# Reshaping a nanobody against a sulfurtransferase

The target is a sulfurtransferase, annotated as a predicted redox protein and regulator of disulfide-bond formation.

Target sequence: MDFQKEVDARGLNCPLPILRTKKALADMASGEVLKVLATDPGATRDFQAFAKQTGNELLSHAEVDKVFVFYMKRR

Starting nanobody, numbered sequentially along the chain: QLQLVESGGGLVQAGGSLRLSCTASGSVSLMGWFRQGPGKEREFVAVIDLSDGDTYYVDSVKGRFTISRDNAKNTLYLQMNSLKSEDTAVYYCAADRPGEFRLTYWGKGTRVTVSS

Predicted starting complex, target first:
Amino acid sequence: MDFQKEVDARGLNCPLPILRTKKALADMASGEVLKVLATDPGATRDFQAFAKQTGNELLSHAEVDKVFVFYMKRR
Amino acid sequence: QLQLVESGGGLVQAGGSLRLSCTASGSVSLMGWFRQGPGKEREFVAVIDLSDGDTYYVDSVKGRFTISRDNAKNTLYLQMNSLKSEDTAVYYCAADRPGEFRLTYWGKGTRVTVSS
Repeated sequence: MDFQKEVDARGLNCPLPILRTKKALADMASGEVLKVLATDPGATRDFQAFAKQTGNELLSHAEVDKVFVFYMKRR
Repeated sequence: QLQLVESGGGLVQAGGSLRLSCTASGSVSLMGWFRQGPGKEREFVAVIDLSDGDTYYVDSVKGRFTISRDNAKNTLYLQMNSLKSEDTAVYYCAADRPGEFRLTYWGKGTRVTVSS
């Protein structure tokens, strides 16, 4: 999936992956896509809740080689 | 080195309220609360991003706990209402200094016991 910005949050635990994602999205234009990498076991649940609470869209997520990969669309 | 000192823990009956405080010895950009219950791993409770005032909570405390900050006193608060026995834990304050991107500073904790 095409993306405009990437955040590497591997090795960080809740709530840091979400906070780094929030700050990156704030610098992005509406409709742009952020790629996020995370290893926190709770990341999928956290990113789903973040999308719901903020209106940013979680376009897709997957686990690749024990790394969660999220694509978030800036509202 | 940034120092964090918690206070306000104690014994309280279920349904009751308690307010925790954490005073930081220097400038911080992020502050939050974590807790460790008996036999459990330390878990995230609440955090405030001091750059914009945004707050985040674990689902189990939403609507019951409120995090806030008094910038003049460099003090973080956690107002805990409608307390339940599962809220029994040692509560730890954690923070980042400005320009850091990890929660690397931790207090020694304050114990909260919720009795039925």

None of these binders has been made or tested, so every structure and binding outcome here is a prediction.

## Design 1: L30R+R102V

Problem: Binder L30 rests against target L19, while binder R102 only grazes target L12, L16 and R20. If we make L30R+R102V, do we lose affinity?

Solution: Yes, predicted affinity falls sharply, and no reliable pose emerges. Arginine may be a poor neighbour for the target's nonpolar L19, but either mutation could be responsible. The starting nanobody remains the template, the best design so far, on which we build.

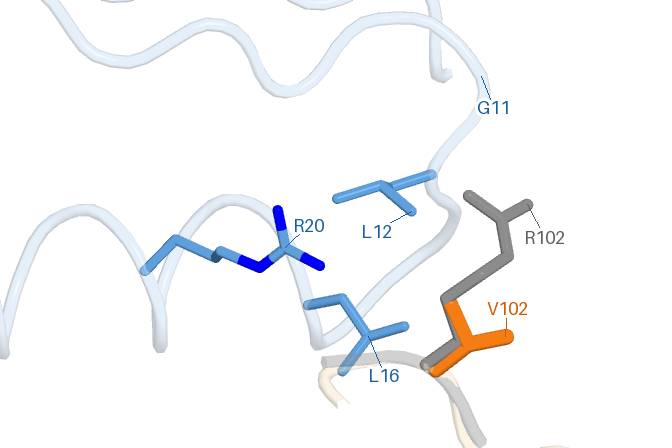
R102V laid onto the earlier pose near target G11, L12, L16 and R20, with the old side chain gray, the new one orange and target residues blue. Throughout, dashed lines are the polar contacts of just the one model drawn; the discussion ignores those that don't recur across predictions.

## Design 2: L30I+Y56I

Problem: Binder L30 touches target L19, and binder Y56 lies against target I18, L19, K22 and F50, all helical residues. Is L30I+Y56I likely to make the binder stickier?

Solution: Yes, it is predicted to be stickier, and both mutations enter the template. Binder I30 brushes target L16 and L19, while I56 keeps the tyrosine's partners except F50. Nearby, binder D52 switches its salt bridge from target K22 to K23, and K22 loses its bridge to binder D49 but gains a hydrogen bond to binder T55's backbone. This rearrangement may help, though neither mutation can be credited alone.

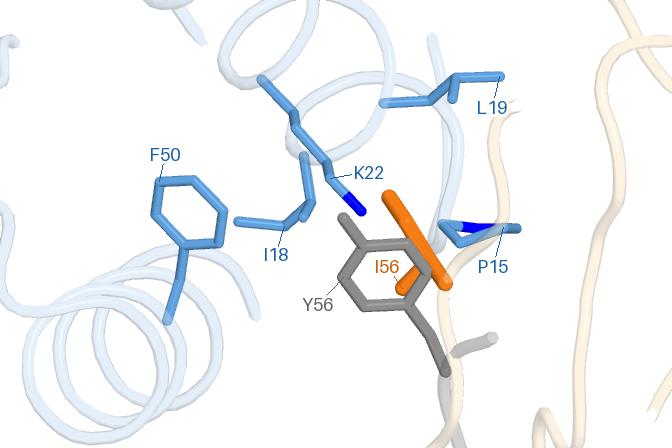
Y56I beside target P15, I18, L19, K22 and F50.

## Design 3: R102N

Problem: In the new template, binder R102 hydrogen-bonds to the backbone of G11 in a target loop. Does the binder bind better with R102N?

Solution: Yes, predicted binding is better, and R102N is carried forward. In this model, N102 only skims target L16, so the contacts don't explain the gain.

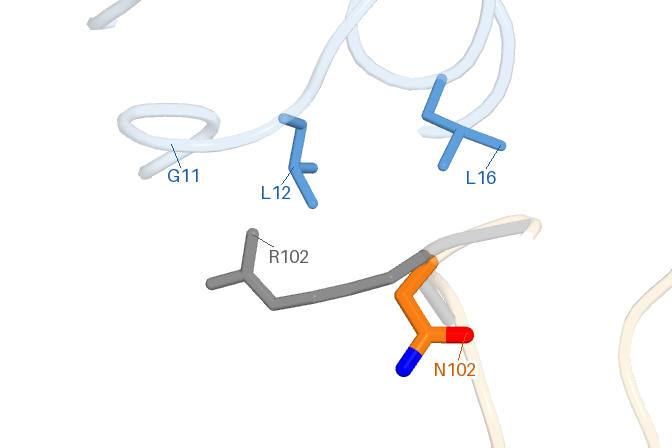
R102N near target G11, L12 and L16.

## Design 4: F101E+L103Q

Problem: Binder F101 nestles among target L12, L16, L19 and R20, and binder L103 leans on target L16. Is F101E+L103Q an upgrade?

Solution: No, it is predicted to be a large downgrade, so the template stays. The model cannot place the binder with confidence. Swapping both hydrophobic side chains for polar ones probably suits this leucine-rich surface badly, though their effects can't be separated.

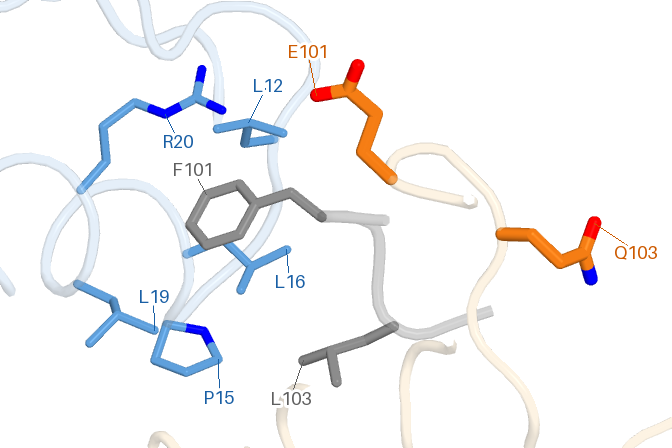
F101E+L103Q laid onto the earlier pose, with target L12, P15, L16, L19 and R20.

## Design 5: F101R

Problem: Binder F101 still sits among target L12, L16, L19 and R20. If we make F101R, do we lose affinity?

Solution: No, we gain predicted affinity, and F101R joins the template. R101 lies along target L12 and hydrogen-bonds to the backbone of target R10, despite the like charge of target R20 nearby. Binder N102 now reaches target L12 and the G11 backbone, and binder I30 takes over from L103 against target L16. A long side chain with a positive tip appears to suit this loop and may help its neighbours settle.

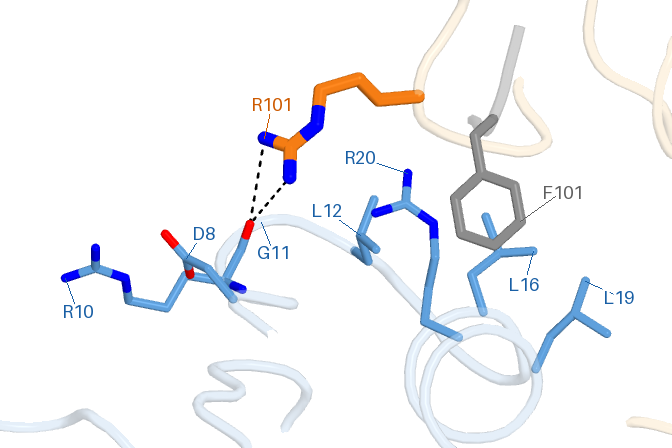
F101R among target D8, R10, G11, L12, L16, L19 and R20.

## Design 6: D52H

Problem: Binder D52 forms a salt bridge with K23 on the target helix. Is D52H likely to make the binder stickier?

Solution: No, it is predicted to be far less sticky, and we keep D52. H52 still touches and hydrogen-bonds to target K23, but the salt bridge is gone, and binder D49 and D54 lose packing against the helix. Histidine is mostly neutral, so the likely lesson is that this lysine needs a negatively charged partner.

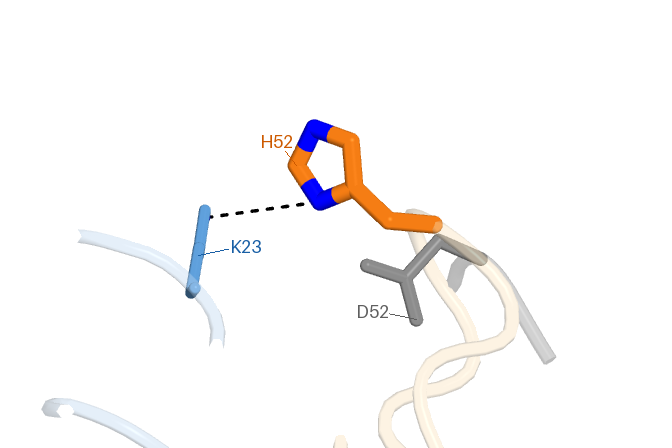
D52H facing target K23.

## Design 7: R101K

Problem: Binder R101 touches target L12 and hydrogen-bonds to the backbone of target R10. Does the binder bind better with R101K?

Solution: No, predicted binding is about the same, so R101 stays. K101 makes only glancing contact with target L12 and L16. Since losing the hydrogen bond costs so little, the length and positive charge shared by lysine and arginine may matter more.

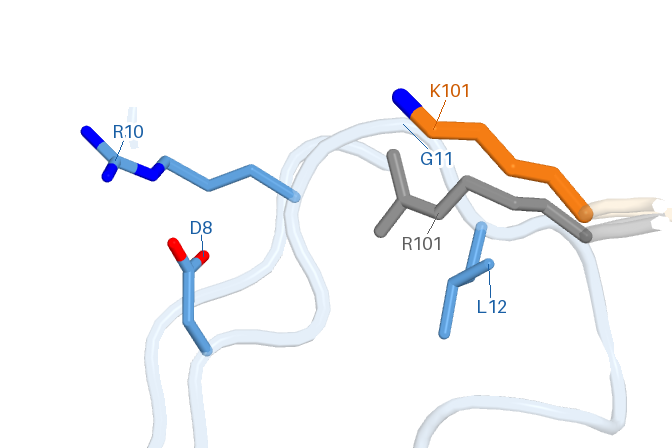
R101K near target D8, R10, G11 and L12.

## Design 8: I30V+L103D

Problem: Binder I30 presses against target L16, while binder L103 just brushes target P15 and L16. Is I30V+L103D an upgrade?

Solution: No, the prediction is a steep downgrade with no dependable pose, and we drop both mutations. Valine offers less hydrophobic surface than isoleucine, and aspartate brings a charge near nonpolar target residues. Either could be the cause.

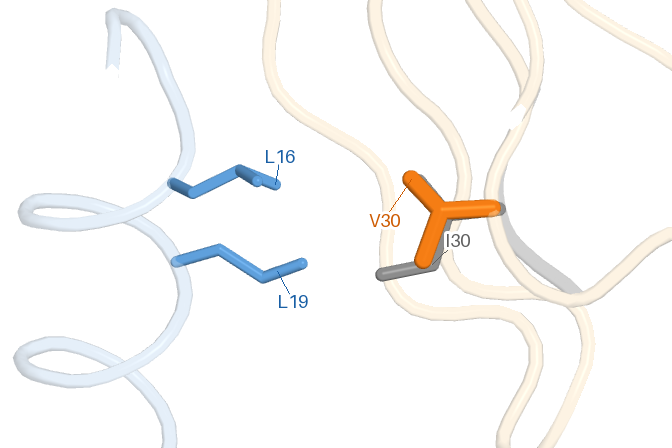
I30V laid onto the earlier pose beside target L16 and L19.

## Design 9: D52E+I56D

Problem: Binder D52 pairs with target K23, and binder I56 covers target I18 and L19. If we make D52E+I56D, do we lose affinity?

Solution: Yes, computed affinity falls a long way, and the template stands. E52 preserves the salt bridge, but D56 hardly reaches target I18 and K22, and binder D54 loses its hold on target L19 and K22. A charge on the hydrophobic patch is the likelier culprit, although this design doesn't isolate it.

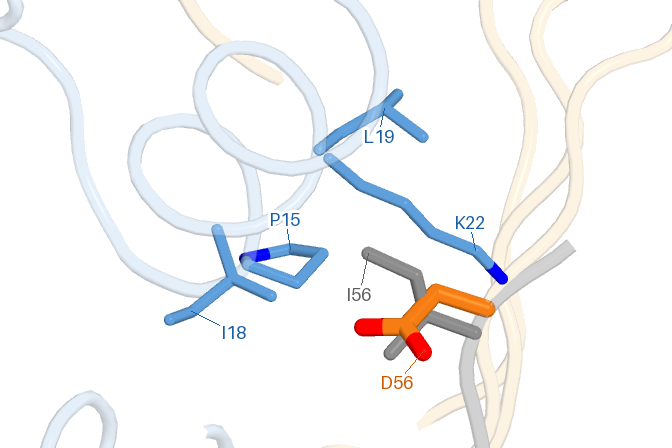
I56D beside target P15, I18, L19 and K22.

## Design 10: N102F

Problem: Binder N102 tucks against target L12 and N13 and hydrogen-bonds to the backbone of target G11 and N13. Is N102F likely to make the binder stickier?

Solution: No, it is expected to be much less sticky, so N102 stays. No trustworthy pose is found. Phenylalanine's ring cannot supply those hydrogen bonds and may be too bulky to fit against the loop.

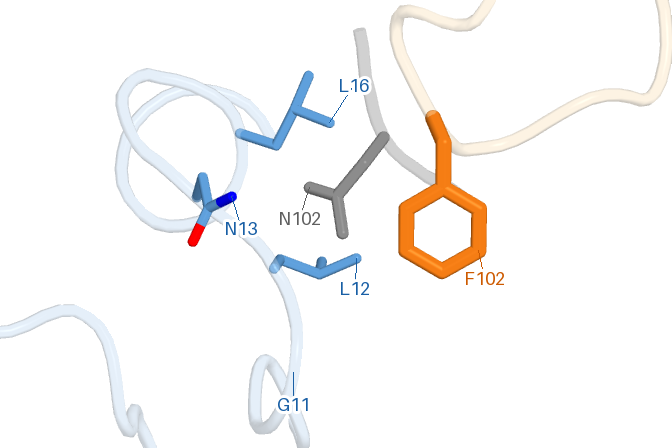
N102F near target G11, L12, N13 and L16.

## Design 11: D49W

Problem: Binder D49 sits against target K23 and forms a salt bridge with it. Does the binder bind better with D49W?

Solution: No, modelled binding is far worse, and we keep D49. The tryptophan finds target L19, K22 and F50, but the pose shifts. Target K23 loses its salt bridges to binder positions 49 and 52, and binder I30 leaves target L16. The new packing apparently can't repay what it displaces.

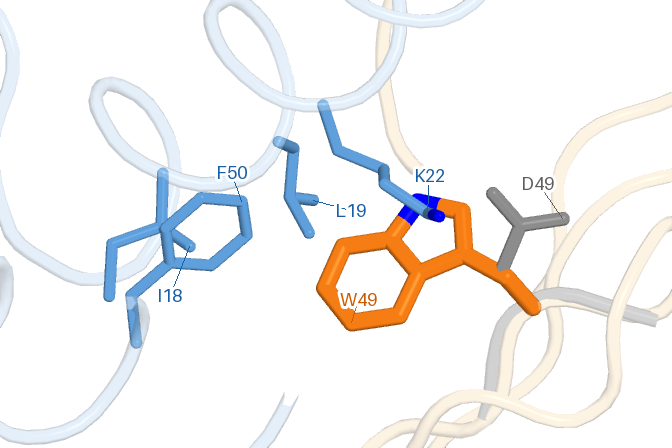
D49W with target I18, L19, K22 and F50, the old binder laid onto the new pose.

## Design 12: T55Y

Problem: Binder T55 hydrogen-bonds to target K22 through its own backbone. Is T55Y an upgrade?

Solution: No, it is a predicted downgrade, and T55 remains. The backbone bond survives, while binder F34 gains contact with target P15 and binder K62 with target Q53. These contacts don't account for the loss.

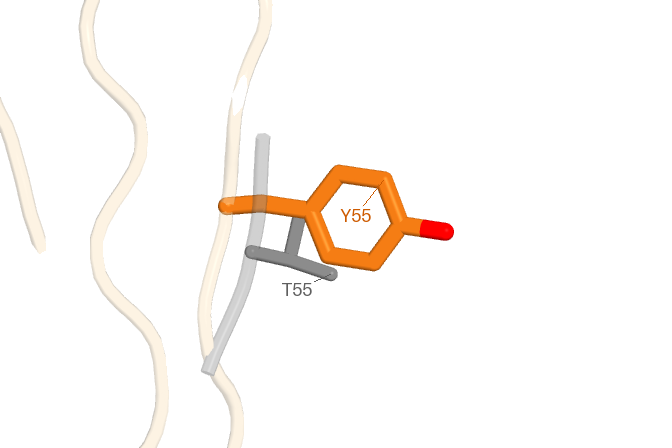
T55Y, with no target residue close enough to be drawn.

## Design 13: N102T

Problem: Binder N102 grips the target backbone at G11 and N13 and rests on target L12. If we make N102T, do we lose affinity?

Solution: Yes, predicted affinity drops steeply, leaving the template unchanged. T102 still touches target L12 but makes neither hydrogen bond. Being small and polar seems insufficient: threonine's hydroxyl probably lacks the reach and geometry of asparagine's amide.

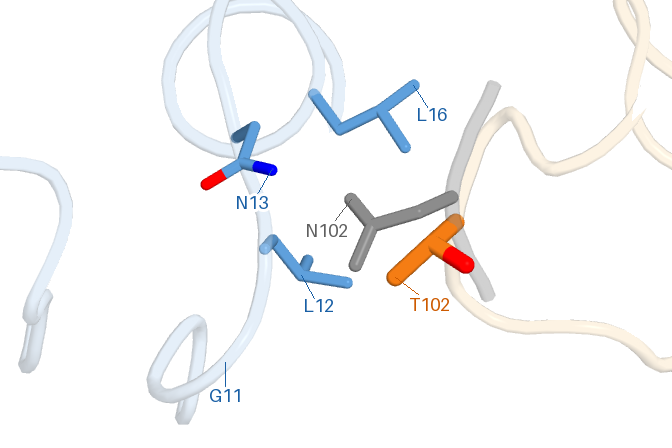
N102T beside target G11, L12, N13 and L16.

## Design 14: D54Q

Problem: Binder D54 lies against target L19 and K22 and forms salt bridges with target K22 and K23. Is D54Q likely to make the binder stickier?

Solution: No, predicted stickiness is essentially unchanged, so D54 stays. Q54 hydrogen-bonds to target K22, and binder D49 picks up contact with target L19. The charge here looks dispensable, perhaps because binder D49 and D52 still pair with target K23.

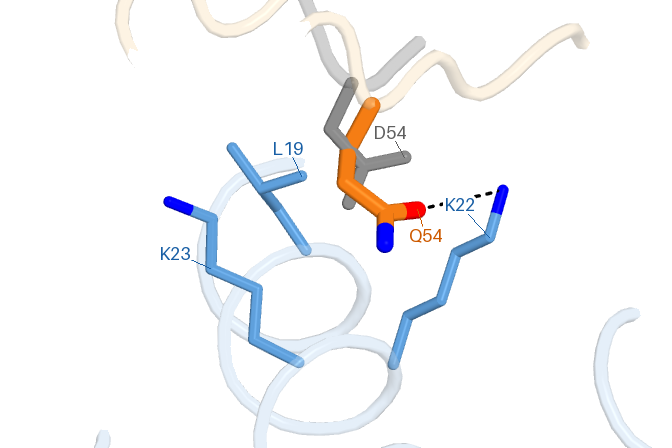
D54Q near target L19, K22 and K23.

## Design 15: I56Y

Problem: Binder I56 contacts target I18 and L19. Does the binder bind better with I56Y, which restores the starting residue?

Solution: Yes, predicted binding is better, and Y56 enters the template. Its ring spans target I18, F50 and Q53. Binder K62 and the backbone of binder Y57 gain hydrogen bonds to Q53, although binder T55 lets go of target K22. The larger side chain plausibly extends the interface across the helical surface. This hints that L30I drove the gain in design 2, but the template has changed in between.

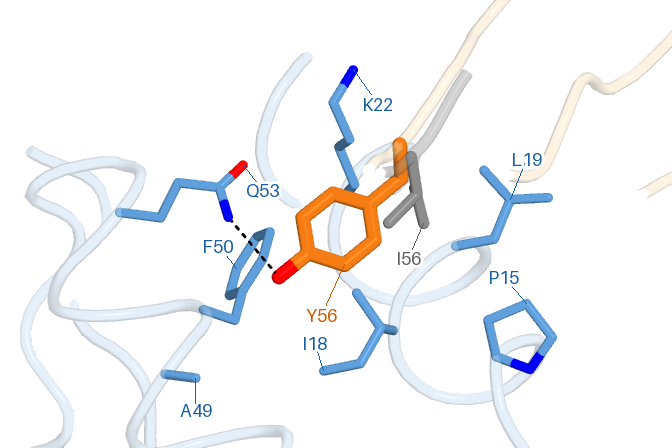
I56Y among target P15, I18, L19, K22, A49, F50 and Q53.

## Design 16: N102M

Problem: Binder N102 retains its hydrogen bonds to the target backbone at G11 and N13, along with contact to target L12. Is N102M an upgrade?

Solution: No, it is computed to be a major downgrade, and we keep N102. Methionine only grazes target G11, N13 and L16. It is flexible, but its side chain cannot donate a hydrogen bond, which probably leaves the loop poorly held.

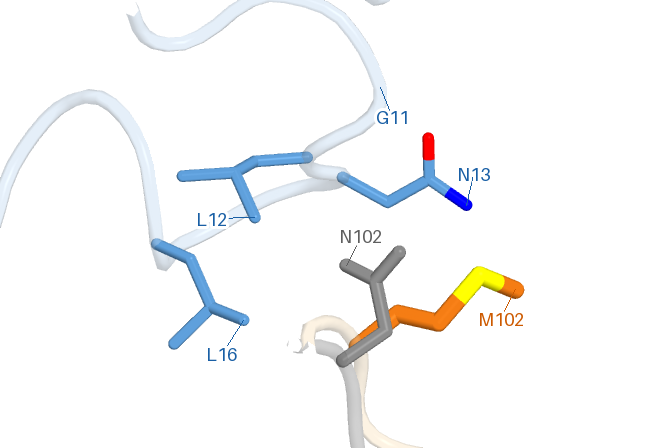
N102M near target G11, L12, N13 and L16.

## The final design: L30I+F101R+R102N

Design 15 is the best of the series and is predicted to bind far better than the starting nanobody. With tyrosine back at position 56, it differs from the start by L30I+F101R+R102N.

Final sequence: QLQLVESGGGLVQAGGSLRLSCTASGSVSIMGWFRQGPGKEREFVAVIDLSDGDTYYVDSVKGRFTISRDNAKNTLYLQMNSLKSEDTAVYYCAADRPGERNLTYWGKGTRVTVSS

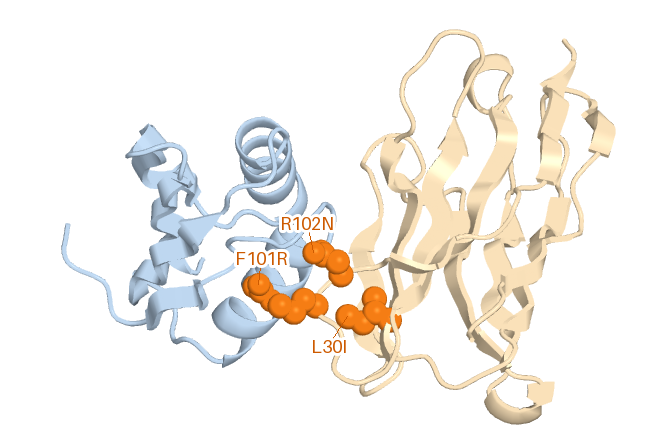
The final complex, with the target pale blue, the binder pale orange and the side chains changed by L30I+F101R+R102N as orange spheres.

## What this target wants from a binder

Along the target's R10 to N13 loop, the predictions favor asparagine at binder position 102, where it hydrogen-bonds to the backbone. Arginine does worse there, and phenylalanine, threonine and methionine far worse. At binder position 101 they favor a long, positive side chain, either arginine or lysine.

Across the nonpolar surface, the favored design sets binder I30 against target L16, binder F44 against target C14 and P15, and binder V47 against target P15 and L19. Tyrosine at binder position 56 carries the interface on to target I18, F50 and Q53.

Opposite target K22 and K23, the predictions favor acidic residues at binder positions 49 and 52, while 54 tolerates glutamine. They argue against large aromatics at 49 and 55. Designs with arginine at 30 or an acid at 56, 101 or 103 also fare badly, so those are best avoided, though each appears only alongside another mutation.